User: What is the target, and where does the binder sit?

Model: It is a DUF3750 domain-containing protein from Cyanobacteriota, possibly just one domain of it. The site combines a hydrophobic helical stretch with loops bearing aromatic and basic side chains. All structures and outcomes here come from a prediction model, and real binding may differ.

User: Here is the target: MLKVELRAAKIPGLPGLIADHFWLLVIRDVEASDHETCDRWEVWQFARQNDSCWGHLHKNLLSPYQGVGNGPSRLIERWVSDDAISIAEKIESSPHHYPFTETYRYWPGPNSNTFAQWIVGDETRLGRRAVGKSFPVPEIA

And the starting minibinder, our first template: MKKLVKHFAEDLKEVLEALGFEVSEDKPPDEGKLSAQIKIIDNGGNYTAEVRIVVKNEKLAPALKAAIEWLWKQGFGDDPQVKLDIDVQAMKV

Structure prediction before any mutation:
């Protein structure tokens, strides 16, 4: 069974009054076993912080449900089975298609929330706390 | 640079409107209610984001100002082509 989760947490300090950090999880059942894989995908402020990254885009930099402090995250949206297929494919192909892996600007973007909004597409507009979500992402030629 | 400052202004407007603020480009905030003005001033390729906000109480005013200033600095740094001119006041009774 395939699931995708969109999660968020307040950024640390006073900016958390108005802004969150968003990320995505891709969750898959491993067919020949009883366990799931869970991959966390996010754009991070600092590039190249682990071995599974493309500039600022990271796979599994932090634990799946970990916030950006010591607190837990919040679930924003979930897709399951057939509803998750196209979103999971966009996430997992994003190293080749997201144009801002080497560009980061905290506000107005491109930032973590720019990436999250680009993944979920125009039909799902993220809420007010996703500061940077509206930063334009050009089509890749 | 103009597009970046424009995106900042649009994001801030959306944040404030979602919190119940009346936001205008062309008129100053009403000291009696949750309101704001966000205006971009273009002086020959140098841009000022002029931000005036009226919030609910005196404690929130400096906190919101500091939050917006910090975020501005992370996005625009000390770039001489742009300036944030921000004032946040508590609502008068």
């Amino acid at each position: 069974m395939l699931k995708v989760e969109l999660r968020a947490a307040k950024i640390p300090g006073l900016p958390g009054l108005i802004a969150d950090h968003f990320w995505l999880l891709v969750i898959r059942d491993v067919e020949a076993s009883d366990h799931e894989t869970c991959d966390r995908w996010e754009v991070w402020q600092f590039a190249r912080q682990n071995d599974s990254c493309w500039g600022h885009l990271h796979k599994n930099l932090l634990s799946p449900y970990q916030g950006v402090g010591n607190g837990p995250s919040r679930l924003i949206e979930r897709w399951v089975s057939d509803d998750a297929i196209s979103i999971a494919e966009k996430i997992e192909s994003s190293p080749h298609h997201y144009p801002f892996t080497e560009t980061y600007r905290y506000w107005p973007g491109p930032n973590s929330n720019t990436f999250a909004q680009w993944i979920v597409g125009d039909e799902t507009r993220l809420g007010r706390r996703a500061v940077g979500k509206s930063f334009p992402v050009p089509e890749i030629a | 640079m103009k597009k970046l400052v424009k995106h900042f202004a649009e994001d801030l407007k959306e944040v404030l409107e979602a919190l119940g603020f009346e936001v205008s480009e062309d008129k100053p905030p009403d000291e009696g209610k949750l309101s704001a003005q966000i205006k971009i001033i273009d002086n020959g390729g140098n841009y000022t984001a002029e931000v005036r906000i009226v919030v609910k109480n005196e404690k929130l005013a400096p906190a919101l100002k500091a939050a917006i200033e910090w975020l501005w600095k992370q996005g625009f740094g000390d770039d001489p082509q742009v300036k944030l001119d921000i004032d946040v006041q508590a609502m008068k009774v």

How do they meet?

Model: Binder helix 1 runs along the target's W107 and P108 and reaches its basic residues, including R128 and K133. Binder helix 2 covers the target's L14, P15, I18 and Y106.

User: What happens with F to I at position 8, E to M at 14, L to N at 64 and L to A at 71?

Model: Predicted binding is greatly reduced, and the model finds no reliable placement for the binder. In the template, binder L71 rests against the target's P15, I18, Y106 and W107, a span alanine probably cannot fill. The variant also gives up binder F8's ring against W107, E14's salt bridges and L64's marginal contact, so the blame cannot be divided.

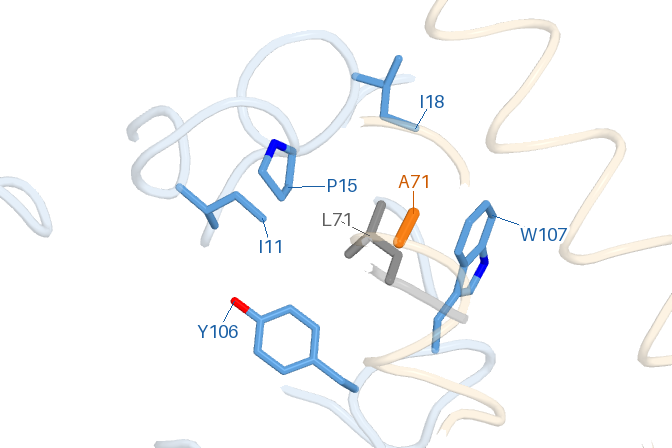
L to A at binder position 71, overlaid on the template's pose near target P15, I18, Y106 and W107, with the old side chain gray, the new orange and target residues blue. Dashes in these pictures mark polar contacts in a single prediction; the text follows the consensus of the predictions, so the two can differ.

User: How about L to K at position 4, A to V at 18, L to M at 64 and A to W at 66?

Model: This variant comes out far behind in the prediction, with no dependable pose. Binder L4 normally touches the target's R105, P108 and F135, and lysine may suit that partly nonpolar, partly positive patch poorly. The other three mutations alter lighter contacts but could also contribute.

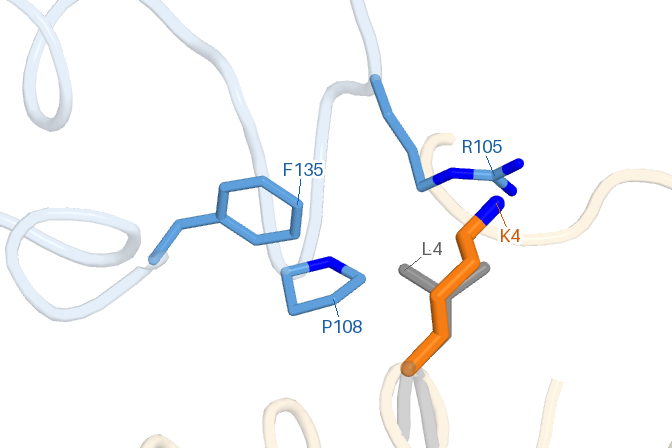
L to K at binder position 4, overlaid on the template's pose near target R105, P108 and F135.

User: And L to D at position 4, D to Q at 11, E to F at 14 and F to I at 76?

Model: The set is predicted to be very harmful, leaving the binder's position uncertain. In the template, binder D11 hydrogen-bonds to the target's W107 and G132 backbone, and binder E14 pairs with R125 and K133. Losing both acids plausibly undoes that network, while binder positions 4 and 76 also change their fit around target P108.

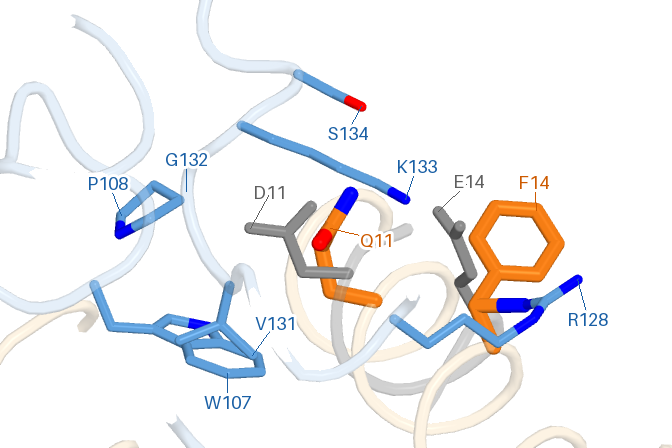
D to Q at binder position 11 and E to F at 14, with target W107, R128, G132 and K133.

User: What about L to W at position 19 and F to V at 76?

Model: Predicted binding is reduced. Binder W19 keeps leucine's contact with target R128 and also reaches L17 and I18. Binder V76 still touches target P108 and adds a backbone hydrogen bond to W107. The added contacts do not explain the decline.

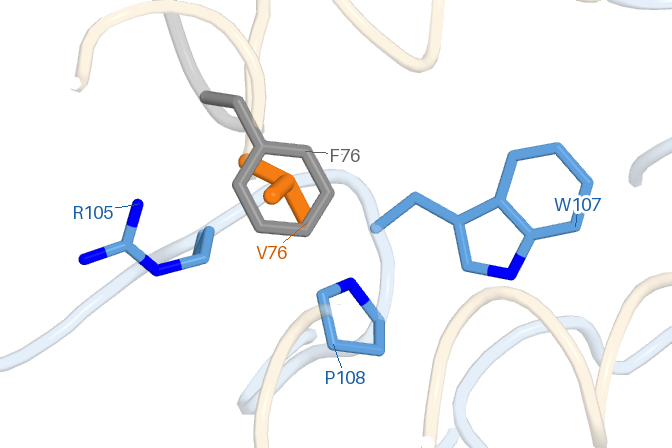
F to V at binder position 76, with target R105, W107 and P108.

User: How do A to L at position 18 and Q to K at 74 fare?

Model: They come out behind in the prediction. Binder L18 extends from target R128 to R129, and binder K74 lies against target Y106 as glutamine does. Helix 1 gains some packing, but binder E14 loses its salt bridge to target R125, and binder H7 and L19 lose contact with target F135 and R128, respectively. That rearrangement, or extra positive charge near a basic site, may be the cost.

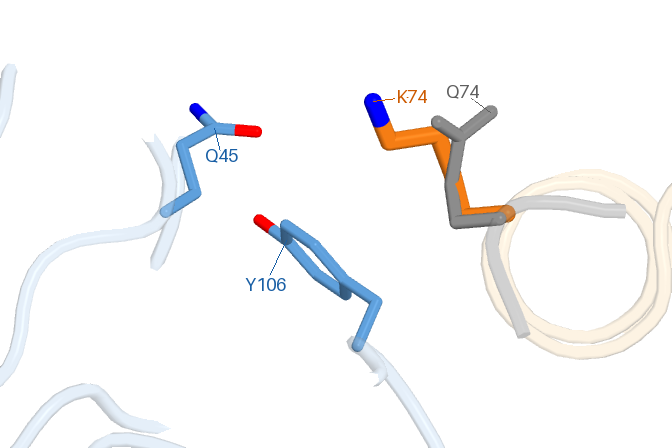
Q to K at binder position 74, with target Q45 and Y106.

User: What of D to V at position 11 and A to W at 67?

Model: Predicted binding drops sharply, and no convincing complex forms. Valine's side chain cannot make binder D11's hydrogen bonds, and tryptophan may be too large where binder A67 meets target L14. Either could suffice.

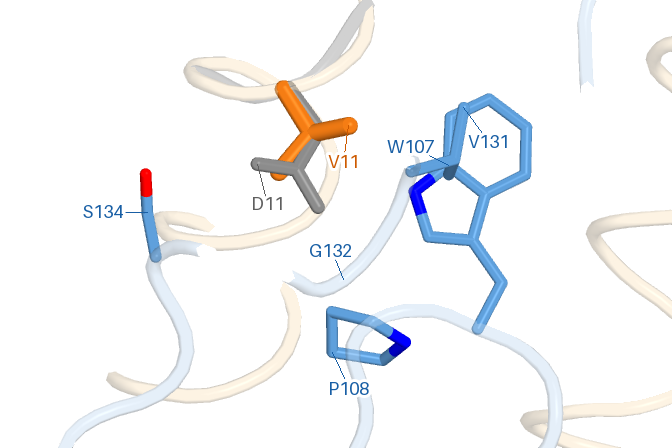
D to V at binder position 11, overlaid on the template's pose near target W107 and G132.

User: Suppose we take F to L at position 8 and L to Y at 12?

Model: That pair falls far behind in the prediction, without a settled pose. Both original binder residues press against the target's W107. Moving the aromatic ring one helical turn along probably spoils the fit around that tryptophan.

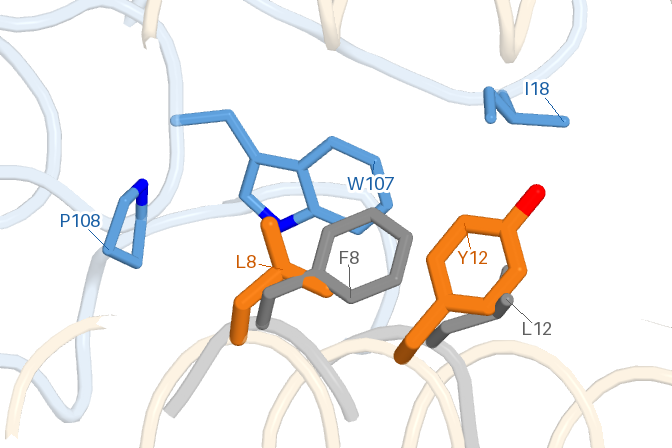
F to L at binder position 8 and L to Y at 12, with target I18, W107 and P108.

User: And L to G at position 4 with F to M at 8?

Model: Predicted binding is much reduced, and the docking is unreliable. Glycine removes the side chain covering target P108 and F135 and can loosen a helix. Methionine is hydrophobic but lacks the flat face that binder F8 offers target W107.

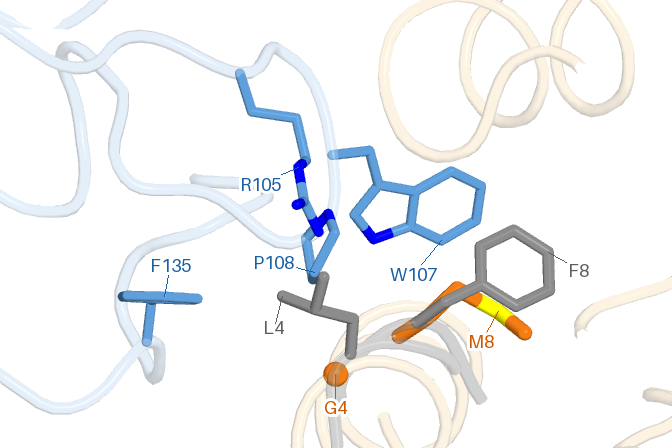
L to G at binder position 4 and F to M at 8, with target R105, W107, P108 and F135.

User: What about V to L at position 15, A to E at 18, A to Q at 67 and W to L at 70?

Model: Together they are predicted to be very harmful, with no trustworthy arrangement. Leucine likely covers the target's P15 and Y106 less well than binder W70, while larger residues at binder positions 15 and 67 may crowd target I18 and L14. Any benefit of an acid beside target R128 is hidden.

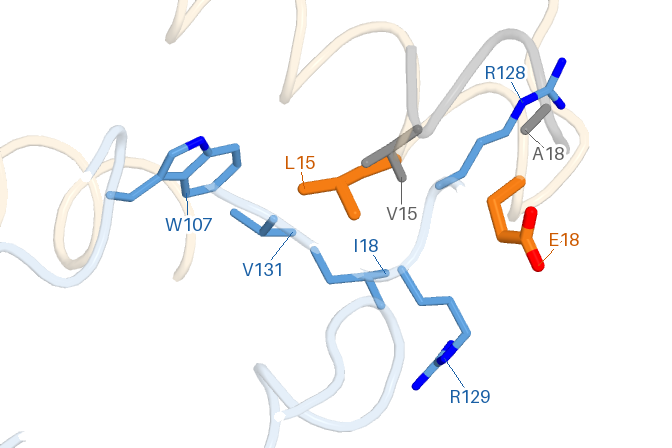
V to L at binder position 15 and A to E at 18, with target I18, W107, R128 and R129.

User: How about E to S at position 14, A to M at 63, A to Q at 67 and I to M at 68?

Model: The prediction puts this variant far behind and cannot place it with confidence. Serine forfeits binder E14's salt bridges. The other mutations put longer side chains by the target's L14, L17 and I18, where room may be limited, although binder A63 and I68 only graze the target.

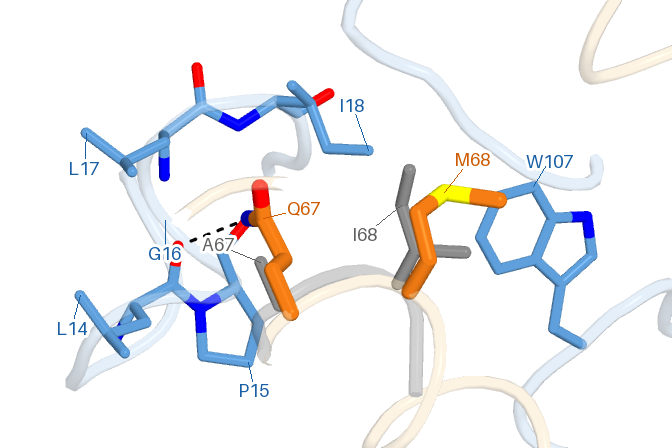
A to Q at binder position 67 and I to M at 68, with target L14, P15, L17 and I18.

User: What happens with E to P at position 31 and P to F at 62?

Model: Predicted binding is improved, and this variant becomes the template. Neither position touches the target consistently, before or after, so contacts do not explain it. Proline may stiffen the binder's loop at 31, or removing one may steady helix 2.

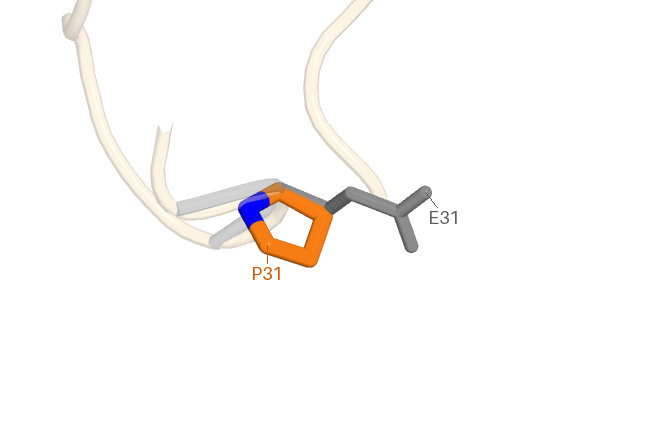
E to P at binder position 31, with no target residue near enough to draw.

User: On that template, what about A to D at position 18 and D to E at 87?

Model: The pair comes out behind in the prediction. Binder D18 touches target R128, as alanine does, without forming a salt bridge. Binder position 87 lies in a strand with no lasting target contact either way. The cause is unclear.

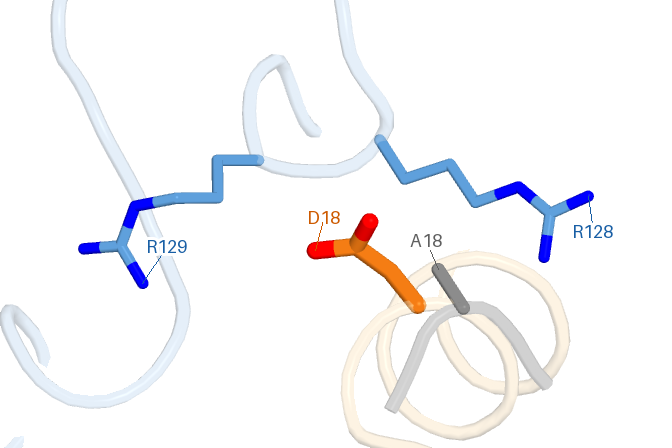
A to D at binder position 18, with target R128 and R129.

User: And L to Y at position 4 with A to V at 67?

Model: Predicted binding is greatly reduced, leaving no credible pose. Tyrosine may fit poorly where binder L4 meets target P108 and F135, and branched valine may crowd target L14.

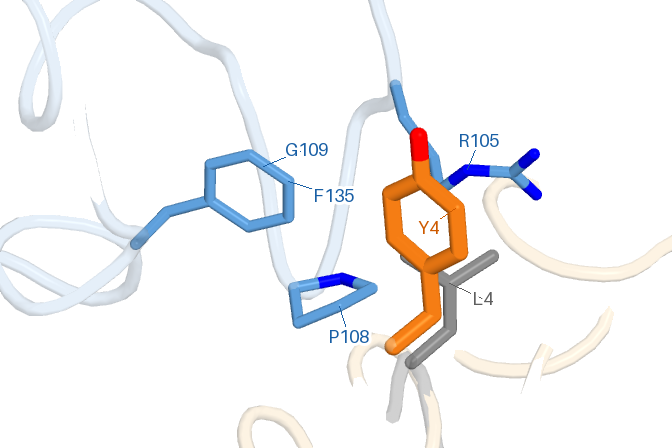
L to Y at binder position 4, with target R105, P108 and F135.

User: What if A to V at position 67 comes with W to F at 72?

Model: This is predicted to be very harmful too, though a pose survives. Binder V67 reaches beyond target L14 to P15 and I18, while binder L71 loses target I18 and binder D11 loses its bond to the G132 backbone. Valine may wedge the surfaces apart. Binder position 72 only brushes target W107 either way, but shrinking it could disturb the binder's own packing.

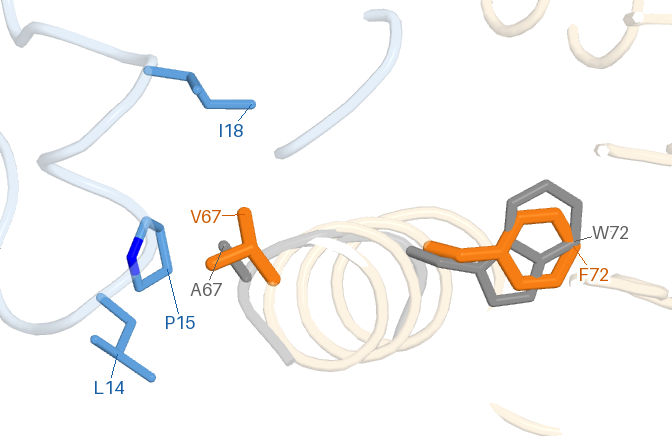
A to V at binder position 67 and W to F at 72, with target L14, P15 and I18.

User: How do L to R at position 12 and A to M at 18 fare?

Model: They land far behind in the prediction, with the binder's placement unresolved. Arginine brings a charge to binder L12's nonpolar contact with target W107, which seems costly. Methionine's effect beside target R128 cannot be separated out.

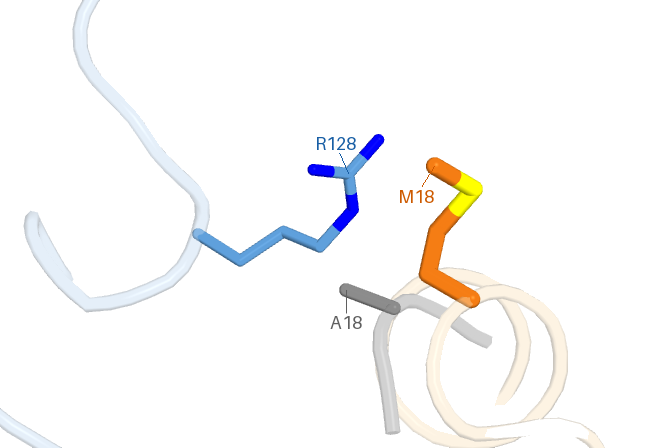
A to M at binder position 18, with target R128.

User: What about H to M at position 7, A to D at 18, A to E at 66 and D to N at 79?

Model: This variant comes out ahead in the prediction and becomes the template. Binder M7 settles against target W107, whereas histidine touches P108, F135 and P136. Binder L4 also moves onto W107, leaving R105 and F135, while binder D11 stops packing against W107 but keeps its hydrogen bond.

Binder D18 stays beside target R128, which gains packing from binder E14 and a salt bridge from binder E17. Binder E66 meets target L14 more fully than alanine, and loop residue N79 makes no regular contact. Better enclosure of W107 may help, but no mutation is isolated, and D18 also appears in a variant that falls behind.

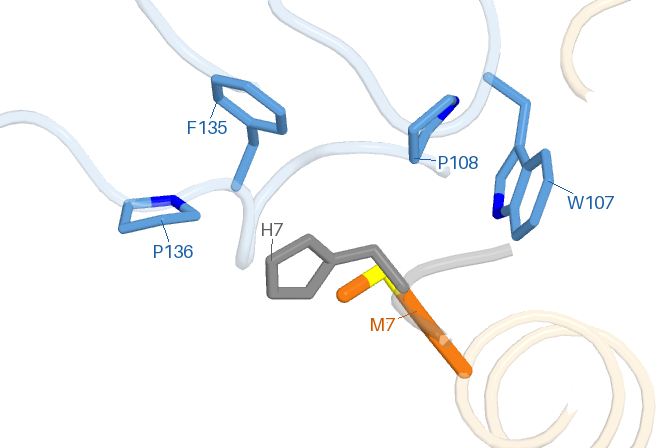
H to M at binder position 7, with target W107, P108, F135 and P136.

User: Which design is best overall?

Model: That one, with a confidently modelled interface and predicted binding improved over the start. It carries M7, D18, P31, F62, E66 and N79.

Its sequence is: MKKLVKMFAEDLKEVLEDLGFEVSEDKPPDPGKLSAQIKIIDNGGNYTAEVRIVVKNEKLAFALKEAIEWLWKQGFGDNPQVKLDIDVQAMKV

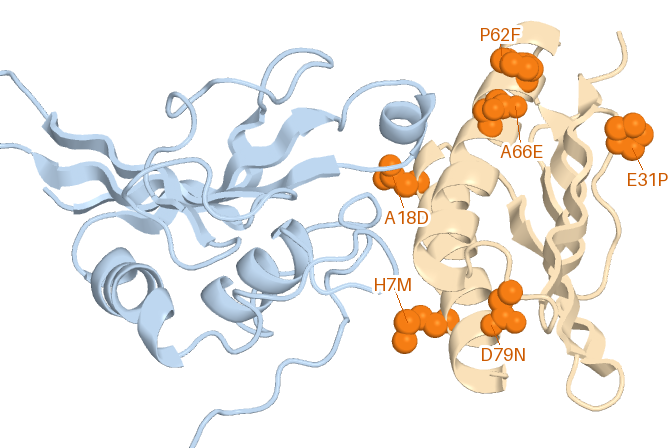
The final complex, with the target pale blue, the binder pale orange and side chains that differ from the start as orange spheres.

User: So what does this target want from a binder?

Model: The predictions favor enclosing target W107 with hydrophobic binder residues L4, M7, F8, L71 and F76, with D11 supplying a hydrogen bond. Binder W70 and L71 provide broad nonpolar cover for the target's P15, I18 and Y106, helped by V15 against I18. Acids at binder positions 14 and 17 pair with target K133 and R128.

They favor keeping binder position 67 small, since every variant enlarging it falls far behind. They also argue against replacing binder L4, F8, L12, D11 or E14, and against adding contacts for their own sake. Because mutations always come in groups, these preferences are inferences about each position.